The target is a bacterial protein of the peptidoglycan DD-metalloendopeptidase family.

Target sequence: MRSPSKWAVIAALATTAFLSGLALPTTATNATNSIGAPVWMSPLPGERPLLTGFHPQAKRGSGAPHATHMGVDFLATFGEEIRAPIDGVISFAGTVNEMPIVVLTHHDQLVLRRTTYLPATTDFAIGYPVMQGVNFARVAPRFHCARPCLHWGERIGARYANPMKHLGQAVLLPRFS

Starting minibinder sequence: MERKTDEEVIEAFREYIKKNPGYTPEQLEDAMHILIWLLGPYGGEPNEELEERMKKIIKEHFKQ

Here is the predicted structure of the unmutated complex.
């Protein structure tokens, strides 16, 4: 017959672990509004000046070529950490014409959504899952603005959208039916 | 940044594909959009003709 104290100690430790409320990651990864849609975080912390806004079409009649801008540029610093605005997967990390770029793919609802970050590098491999608010990349020392900046783009399917629209959304009433 | 013609952007994209043989069609589409924005003669203004030409290059690359 085995000593009952040995088994009682093991059972007590297991019970204590359960009662300590060990939180498995059951917390919702995306914050949600009142209708269950994800609420985005800015990819950079704090209030941050936009250097360039989203303007997908050149202003007509300007007299000089105005480049379109298929995302937004935030004032940033080299090495600054970039956090995921919503849950995603790193789906691209590489260099295009000497510009380092990271892309997240977001499998939320029925749309294929991508967000693009440049200049950015990541230490994570392509395919790495990233939860909302988790740092996944850093601002690289290569930029397209007159000062250090981070370009943040959004594509839904093949078309660019304005990512800033997600940051100011109001809380909606709960749906009851 | 130095602006390029549509033909120069296409040639840059062909070289990019050749140098990056492991990318998926979706990853090459991401690179395509960035390349147009960085180099294109319009500074990223929508250019459906150029995009369709470059998407065709992606398709041909994966047909064998």
């Amino acid at each position: 017959m085995r000593s009952p104290s040995k088994w009682a100690v093991i059972a007590a430790l297991a019970t204590t672990a359960f009662l300590s409320g060990l939180a498995l990651p059951t917390t919702a990864t995306n914050a949600t509004n009142s209708i269950g849609a994800p609420v985005w975080m800015s990819p950079l912390p704090g209030e941050r000046p936009l250097l360039t806004g989203f303007h997908p079409q050149a202003k007509r009649g300007s007299g000089a070529p105005h480049a379109t801008h298929m995302g937004v540029d935030f004032l940033a610093t080299f090495g600054e950490e970039i956090r995921a605005p919503i849950d995603g997967v790193i789906s691209f990390a590489g260099t295009v014409n000497e510009m380092p770029i990271v892309v997240l793919t977001h499998h939320d609802q029925l749309v294929l959504r991508r967000t693009t970050y440049l200049p950015a590098t990541t230490d994570f491999a392509i395919g790495y899952p990233v939860m909302q608010g988790v740092n996944f990349a850093r601002v690289a020392p290569r930029f397209h603005c007159a000062r250090p900046c981070l370009h943040w783009g959004e594509r839904i399917g093949a078309r660019y959208a304005n990512p800033m629209k997600h940051l100011g959304q109001a809380v909606l009433l709960p749906r009851f039916s | 940044m130095e602006r390029k013609t549509d033909e120069e952007v296409i040639e840059a994209f062909r070289e990019y594909i050749k140098k990056n043989p492991g990318y998926t069609p979706e990853q090459l589409e991401d690179a395509m959009h960035i390349l147009i924005w960085l180099l294109g003669p319009y500074g990223g203004e929508p250019n459906e003709e150029l995009e369709e030409r470059m998407k065709k290059i992606i398709k041909e690359h994966f047909k064998q």

All the structures and outcomes described here are computed, and none has been measured in an experiment.

The first trial, I34V, ranks about level with the parent, meaning the best design so far, which at this point is the starting sequence. Binder I34 sits in helix 2 and rests against target V96 and I101. Valine is a methylene shorter but keeps the branched, hydrophobic shape and reaches the same residues, which probably explains the tie. The parent stays.

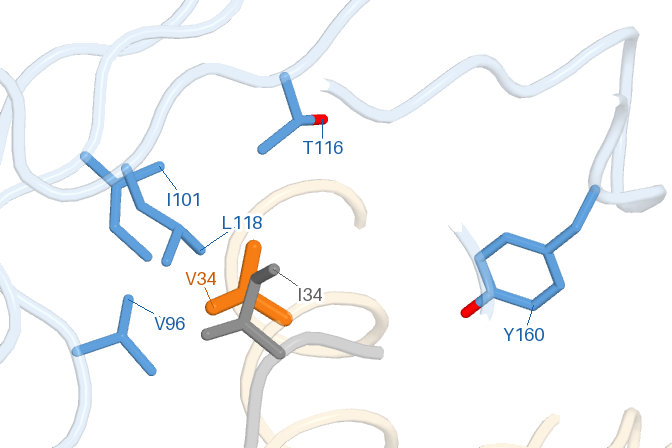
The I34V swap near target V96 and I101, with the old side chain in gray, the new one in orange and target residues in blue. Here and below, any dashes link polar atoms that lie close in one sampled model; only those that persist from model to model count as bonds in the text.

Trial 2, I34L, scores below the parent and is dropped. Leucine keeps target V96 and I101 and adds F92, but elsewhere binder Y16 loses its hydrogen bond to the backbone of target T95, and binder P46 leaves target M70. Branching farther from the backbone may shift how the helix sits, so an extra contact need not be a gain.

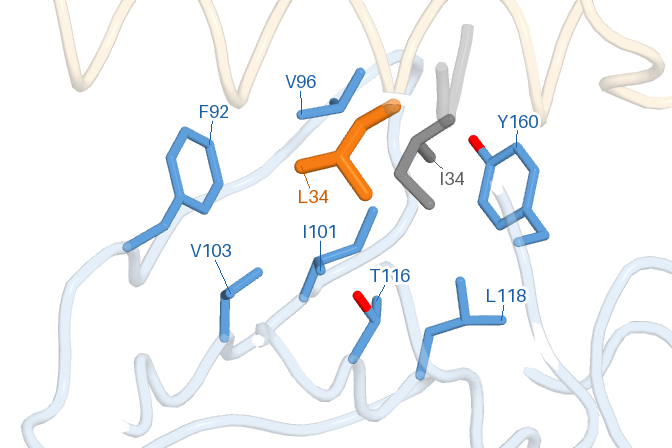
The I34L swap with target F92, V96 and I101.

Trial 3, E51S, leaves the ranking essentially unchanged. At this position in binder helix 3, neither glutamate nor serine holds a lasting contact with the target, so the negative charge appears dispensable. The swap is not kept.

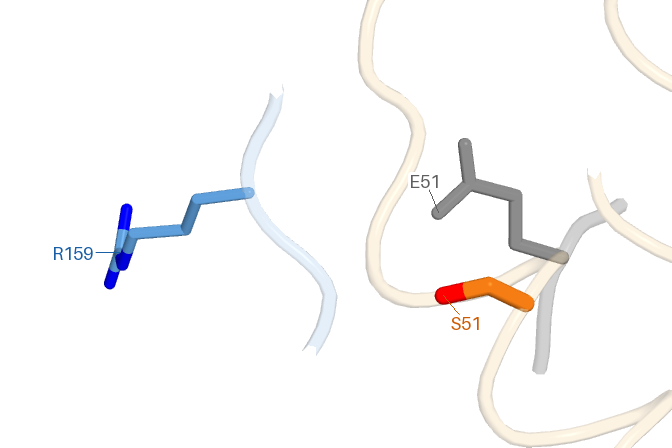
The E51S swap beside target R159.

Trial 4, W37M+E51R, ranks far better than the parent. In binder helix 2, W37 lies against target H69, L118 and H151, whereas methionine settles against target M70 and Y160. Binder R51 just grazes target A158. Binder Y23 also gains a hydrogen bond to the backbone of target A93, while binder P46 loses target M70. A flexible hydrophobic chain may fit here more easily than a rigid indole, but the swaps arrive together and neither can be credited alone. Both are carried forward.

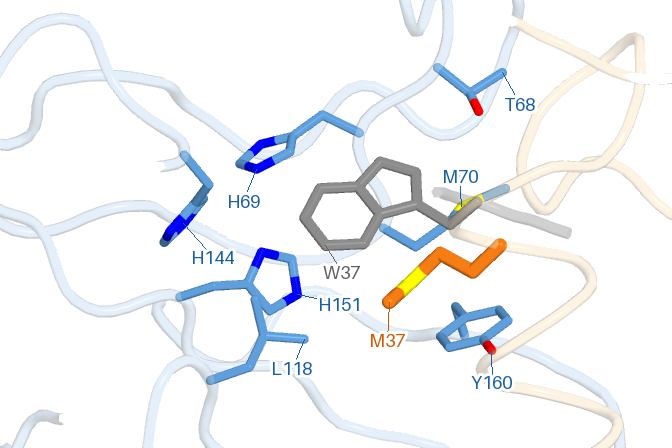
The W37M swap among target H69, M70, L118, H151 and Y160.

With G43A, trial 5 is less likely to bind, by the model, and the parent stands. Binder G43, in the loop after helix 2, only brushes target T68. Alanine brushes target H66 as well, but binder E45 loses its contact with T68. Glycine allows backbone angles that other residues resist, so the methyl group may disturb the loop.

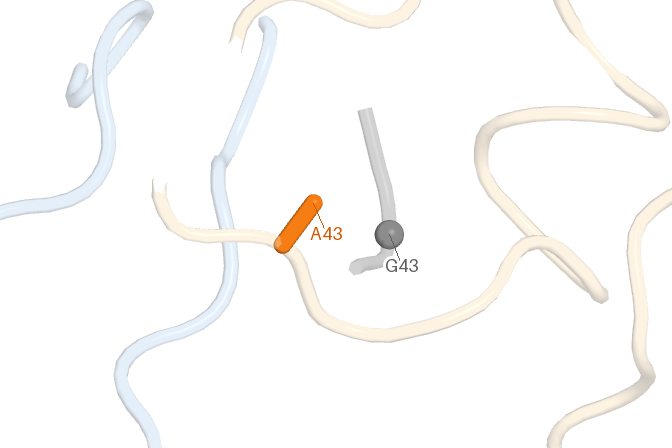
The G43A swap, with the old binder laid onto the new pose and no target residue near enough to draw.

Trial 6, I34V+L39F, ranks worse and is set aside. Binder V34 keeps target V96 and I101 and adds L118, while binder F39 meets target N97, as the leucine does. Binder Y23 loses its bond to target A93, and binder H33 slips off target A158. Since I34V alone is neutral in the starting design, suspicion falls on the bulky phenylalanine, although it is not tested by itself.

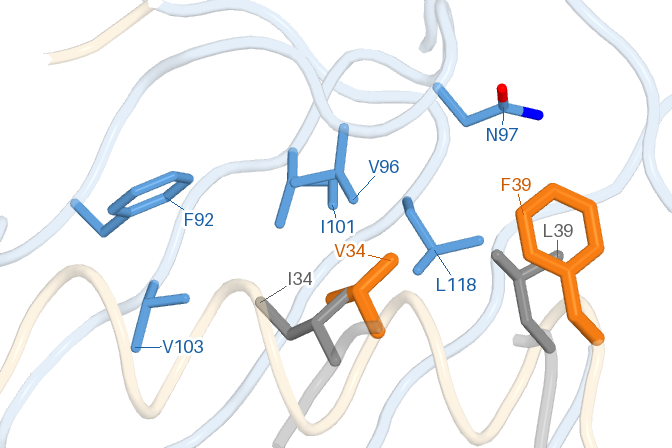
The I34V+L39F swaps with target V96, N97, I101 and L118.

Trial 7, E45Q, is predicted to bind more tightly and becomes the parent. The binder's loop glutamate touches target A58 and T68 and hydrogen-bonds to the A58 backbone. In this prediction, glutamine gives up A58 and lies against target T68 and M70. A neutral amide is easier to shield from water than a carboxylate, which may suit these uncharged neighbours.

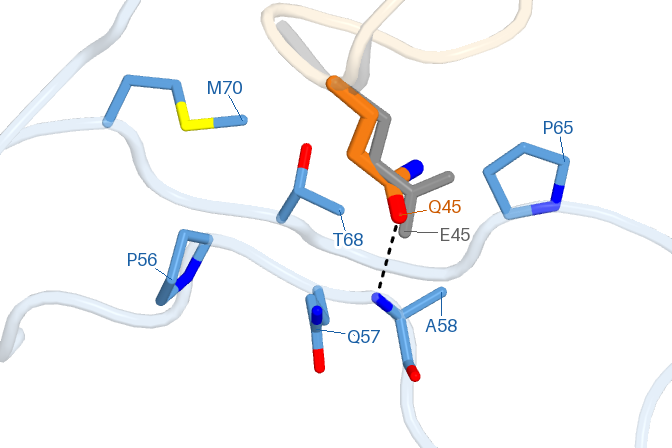
The E45Q swap with target A58, T68 and M70.

G44A, in trial 8, scores below the new parent and is discarded. Binder G44 skims target T68, M70 and Y160, and alanine presses more firmly on the last two. However, binder Q45 loses target T68, and farther off binder Y23 and Q27 lose their links to target A93 and I126, respectively. Even a methyl group in this loop seems enough to alter the binder's seating.

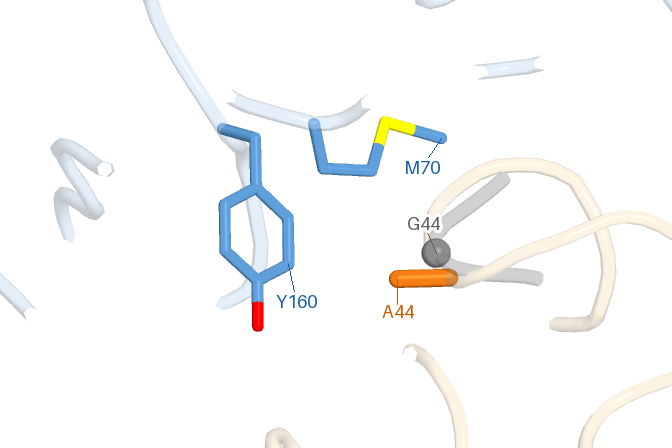
The G44A swap beside target M70 and Y160.

Trial 9, Y42V, ranks far worse, so the tyrosine stays. In the binder's loop, its ring rests on target P65, a common pairing between aromatics and proline. Valine makes only glancing contact with target H66, A67 and T68. Binder Q45 moves from target T68 to Y160, and the links to target A93 and I126 vanish. The ring may help position the loop in a way a short side chain cannot.

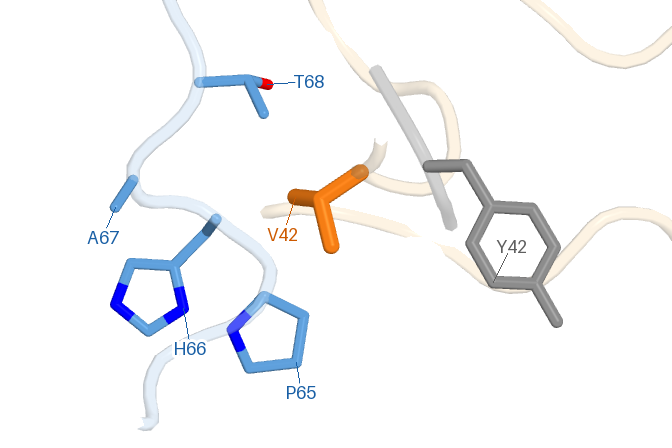
The Y42V swap with target P65, H66, A67 and T68.

In trial 10, H33F scores about the same as the parent and is not adopted. Binder H33, in helix 2, lies against target R155 and A158 and hydrogen-bonds to R155, while its backbone bonds to target Y160. Phenylalanine preserves all of this except the bond to R155, suggesting that a flat ring can do the job without it.

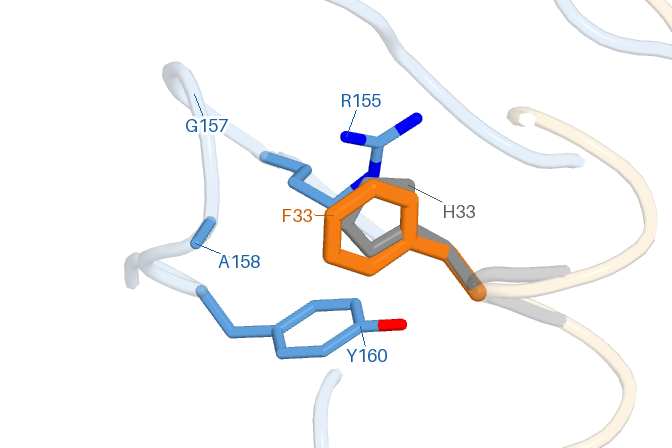
The H33F swap with target R155, A158 and Y160.

Trial 11, Q27F+Y42A, is predicted to bind more weakly and goes no further. In binder helix 2, F27 keeps the glutamine's contact with target I126 and adds F92, but binder Y23 loses both target F92 and A93. Binder A42 gives up target P65 and scarcely reaches T68, though the backbone of binder G43 gains a bond to T68. Competition between rings for F92, the missing tyrosine, or both could be responsible.

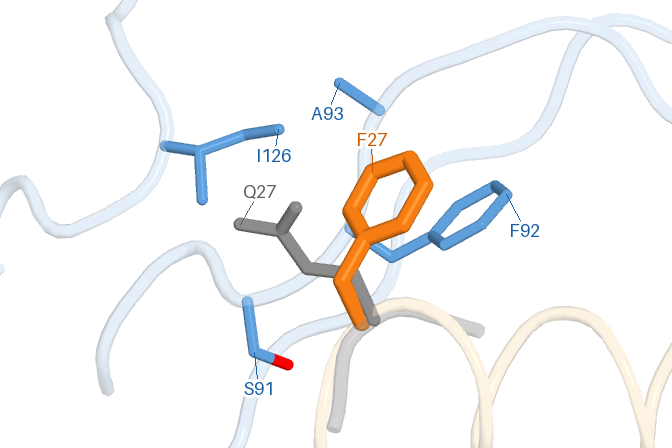
The Q27F swap with target F92, A93 and I126.

M37Q, trial 12, scores below the parent, which keeps its methionine. Glutamine hydrogen-bonds to target H151 but abandons M70 and Y160, and binder Q45 also loses target M70. The two side chains are similar in length, so the likely lesson is that hydrophobic contact here is worth more than the new polar bond.

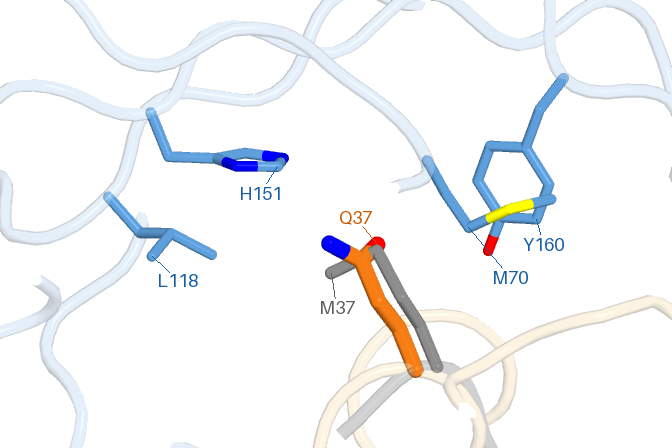
The M37Q swap among target M70, L118, H151 and Y160.

Trial 13, G44E, is far less likely to bind, by the model, and is rejected. Glutamate meets target Q57 in place of the glycine's light contacts with T68, M70 and Y160, and binder Y42 comes off target P65. Together with G44A, this suggests that the loop needs glycine's small size or backbone freedom, and a long, charged side chain may compound the problem.

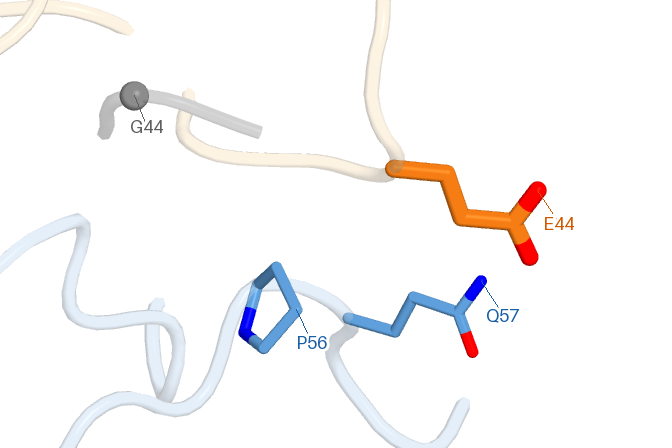
The G44E swap near target P56 and Q57, with the old binder laid onto the new pose.

With A31I, trial 14 scores far below the parent and is not kept. Binder A31, in helix 2, sits against target F92, and isoleucine reaches V96 too. Yet binder D30 loses target F92, and binder Y23 and Q27 lose target A93 and I126. The larger side chain probably acts as a wedge where the helix needs to lie close.

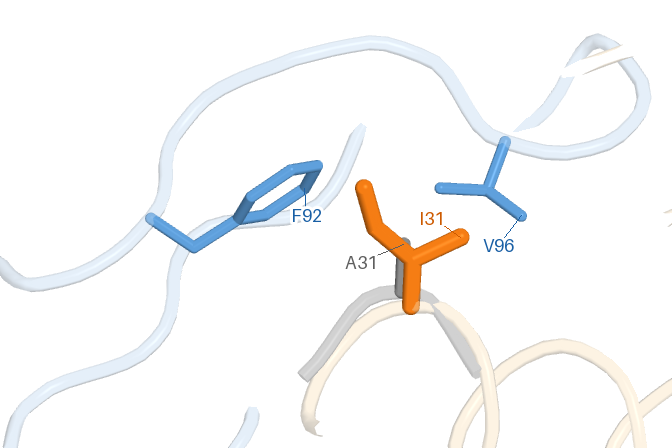
The A31I swap with target F92 and V96.

Trial 15, E26S+I34L, ranks level with the parent, which remains in place. Both positions are in binder helix 2. E26 has no persistent target partner, and serine only grazes target R114. Leucine meets target F92, V96 and I101, just as isoleucine does in this parent. Binder contacts with target A93, I126 and P65 disappear, so losing them is evidently not always costly. The contacts do not explain why leucine is tolerated here but not in trial 2, and either S26 or the changed parent could matter.

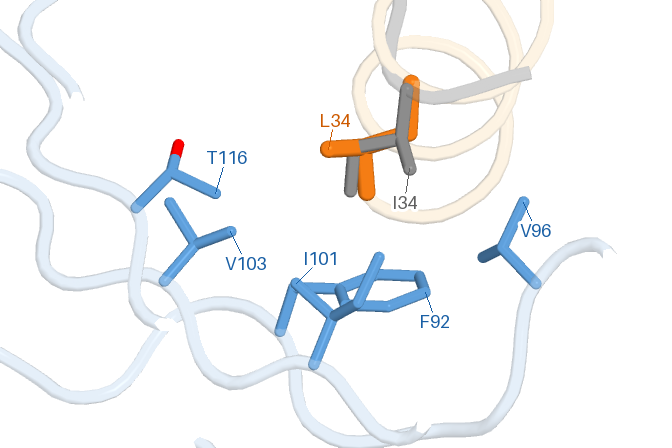
The I34L swap with target F92, V96 and I101.

Trial 16, I34A, is predicted to bind more weakly, and isoleucine is retained. Alanine holds on to target V96 but cannot reach F92 or I101. Nearby, binder H33 loses target A158 and binder M37 trades target M70 for L118. A methyl group seems too small to fill this hydrophobic patch.

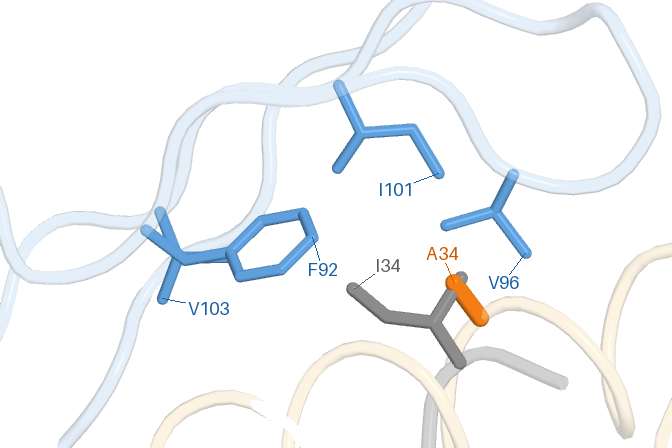
The I34A swap with target F92, V96 and I101.

Trial 17, D30T, ranks better and is carried forward. Binder D30, in helix 2, touches target F92 and forms salt bridges with target R114 and R155. Threonine gives up the bridges, keeps F92 and adds target V103, while binder Y42 leaves target P65. Salt bridges must repay the cost of stripping water from their charges, and threonine's methyl group may simply suit this partly hydrophobic spot better.

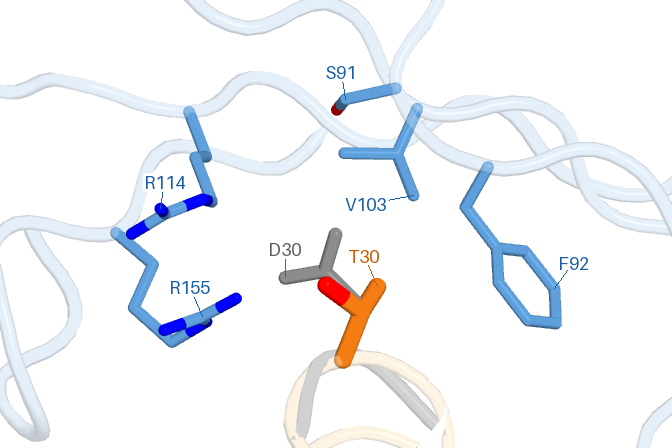
The D30T swap with target F92, V103, R114 and R155.

Trial 18 tries G44A on the updated parent, and it scores below that parent. Glycine lightly touches target M70 and Y160, while alanine makes no lasting contact. Binder Q45 loses a hydrogen bond to the target A58 backbone that is present in this parent, and the links to target A93 and I126 go too. Alanine now fares badly both with and without contacts of its own, which points toward loop shape as the cause. The glycine stays.

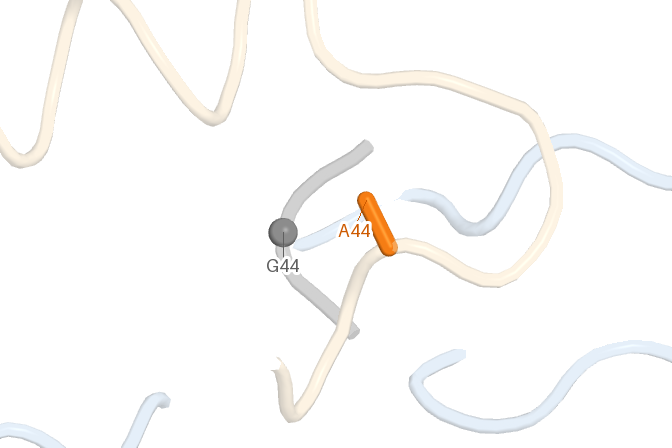
The G44A swap, with the old binder laid onto the new pose and no target residue close enough to show.

The best design overall comes from trial 17 and carries D30T+W37M+E45Q+E51R. It ranks far better than the start, and its interface is predicted with confidence.

Final sequence: MERKTDEEVIEAFREYIKKNPGYTPEQLETAMHILIMLLGPYGGQPNEELRERMKKIIKEHFKQ

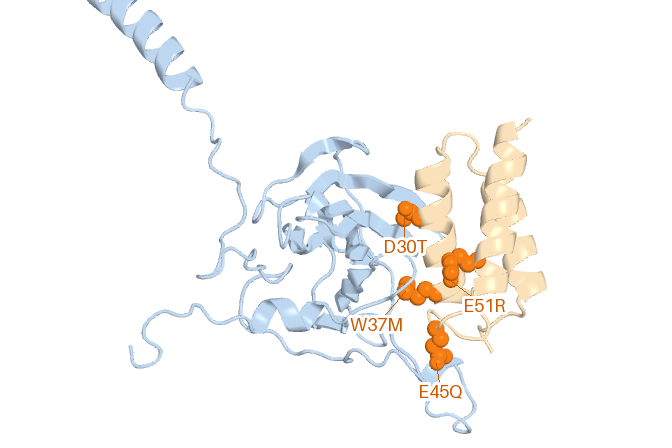
The final complex, with the target in pale blue, the binder in pale orange and the side chains that differ from the start as orange spheres.

For this target, the predictions favor a binder whose helix 2 lies close against the hydrophobic strand residues F92, V96, I101 and V103. On the binder, that means a small alanine at 31, a branched hydrophobic residue at 34, with isoleucine the safest, and threonine over aspartate at 30, despite the nearby target arginines. Position 33 accepts either histidine or phenylalanine against target R155 and A158. Position 37 favors methionine over glutamine against target M70 and Y160, though its advantage over tryptophan is seen only together with R51. Binder Y16, Y23 and L35 complete the contact with the target's strands but are never varied.

In the binder's loop after helix 2, the predictions favor tyrosine at 42, even though its contact with target P65 does not persist, glycine at 43 and 44, and neutral glutamine at 45 beside target A58, T68 and M70. They argue against bulk at 31 and possibly 39, alanine at 34, a small residue at 42, and replacing either loop glycine.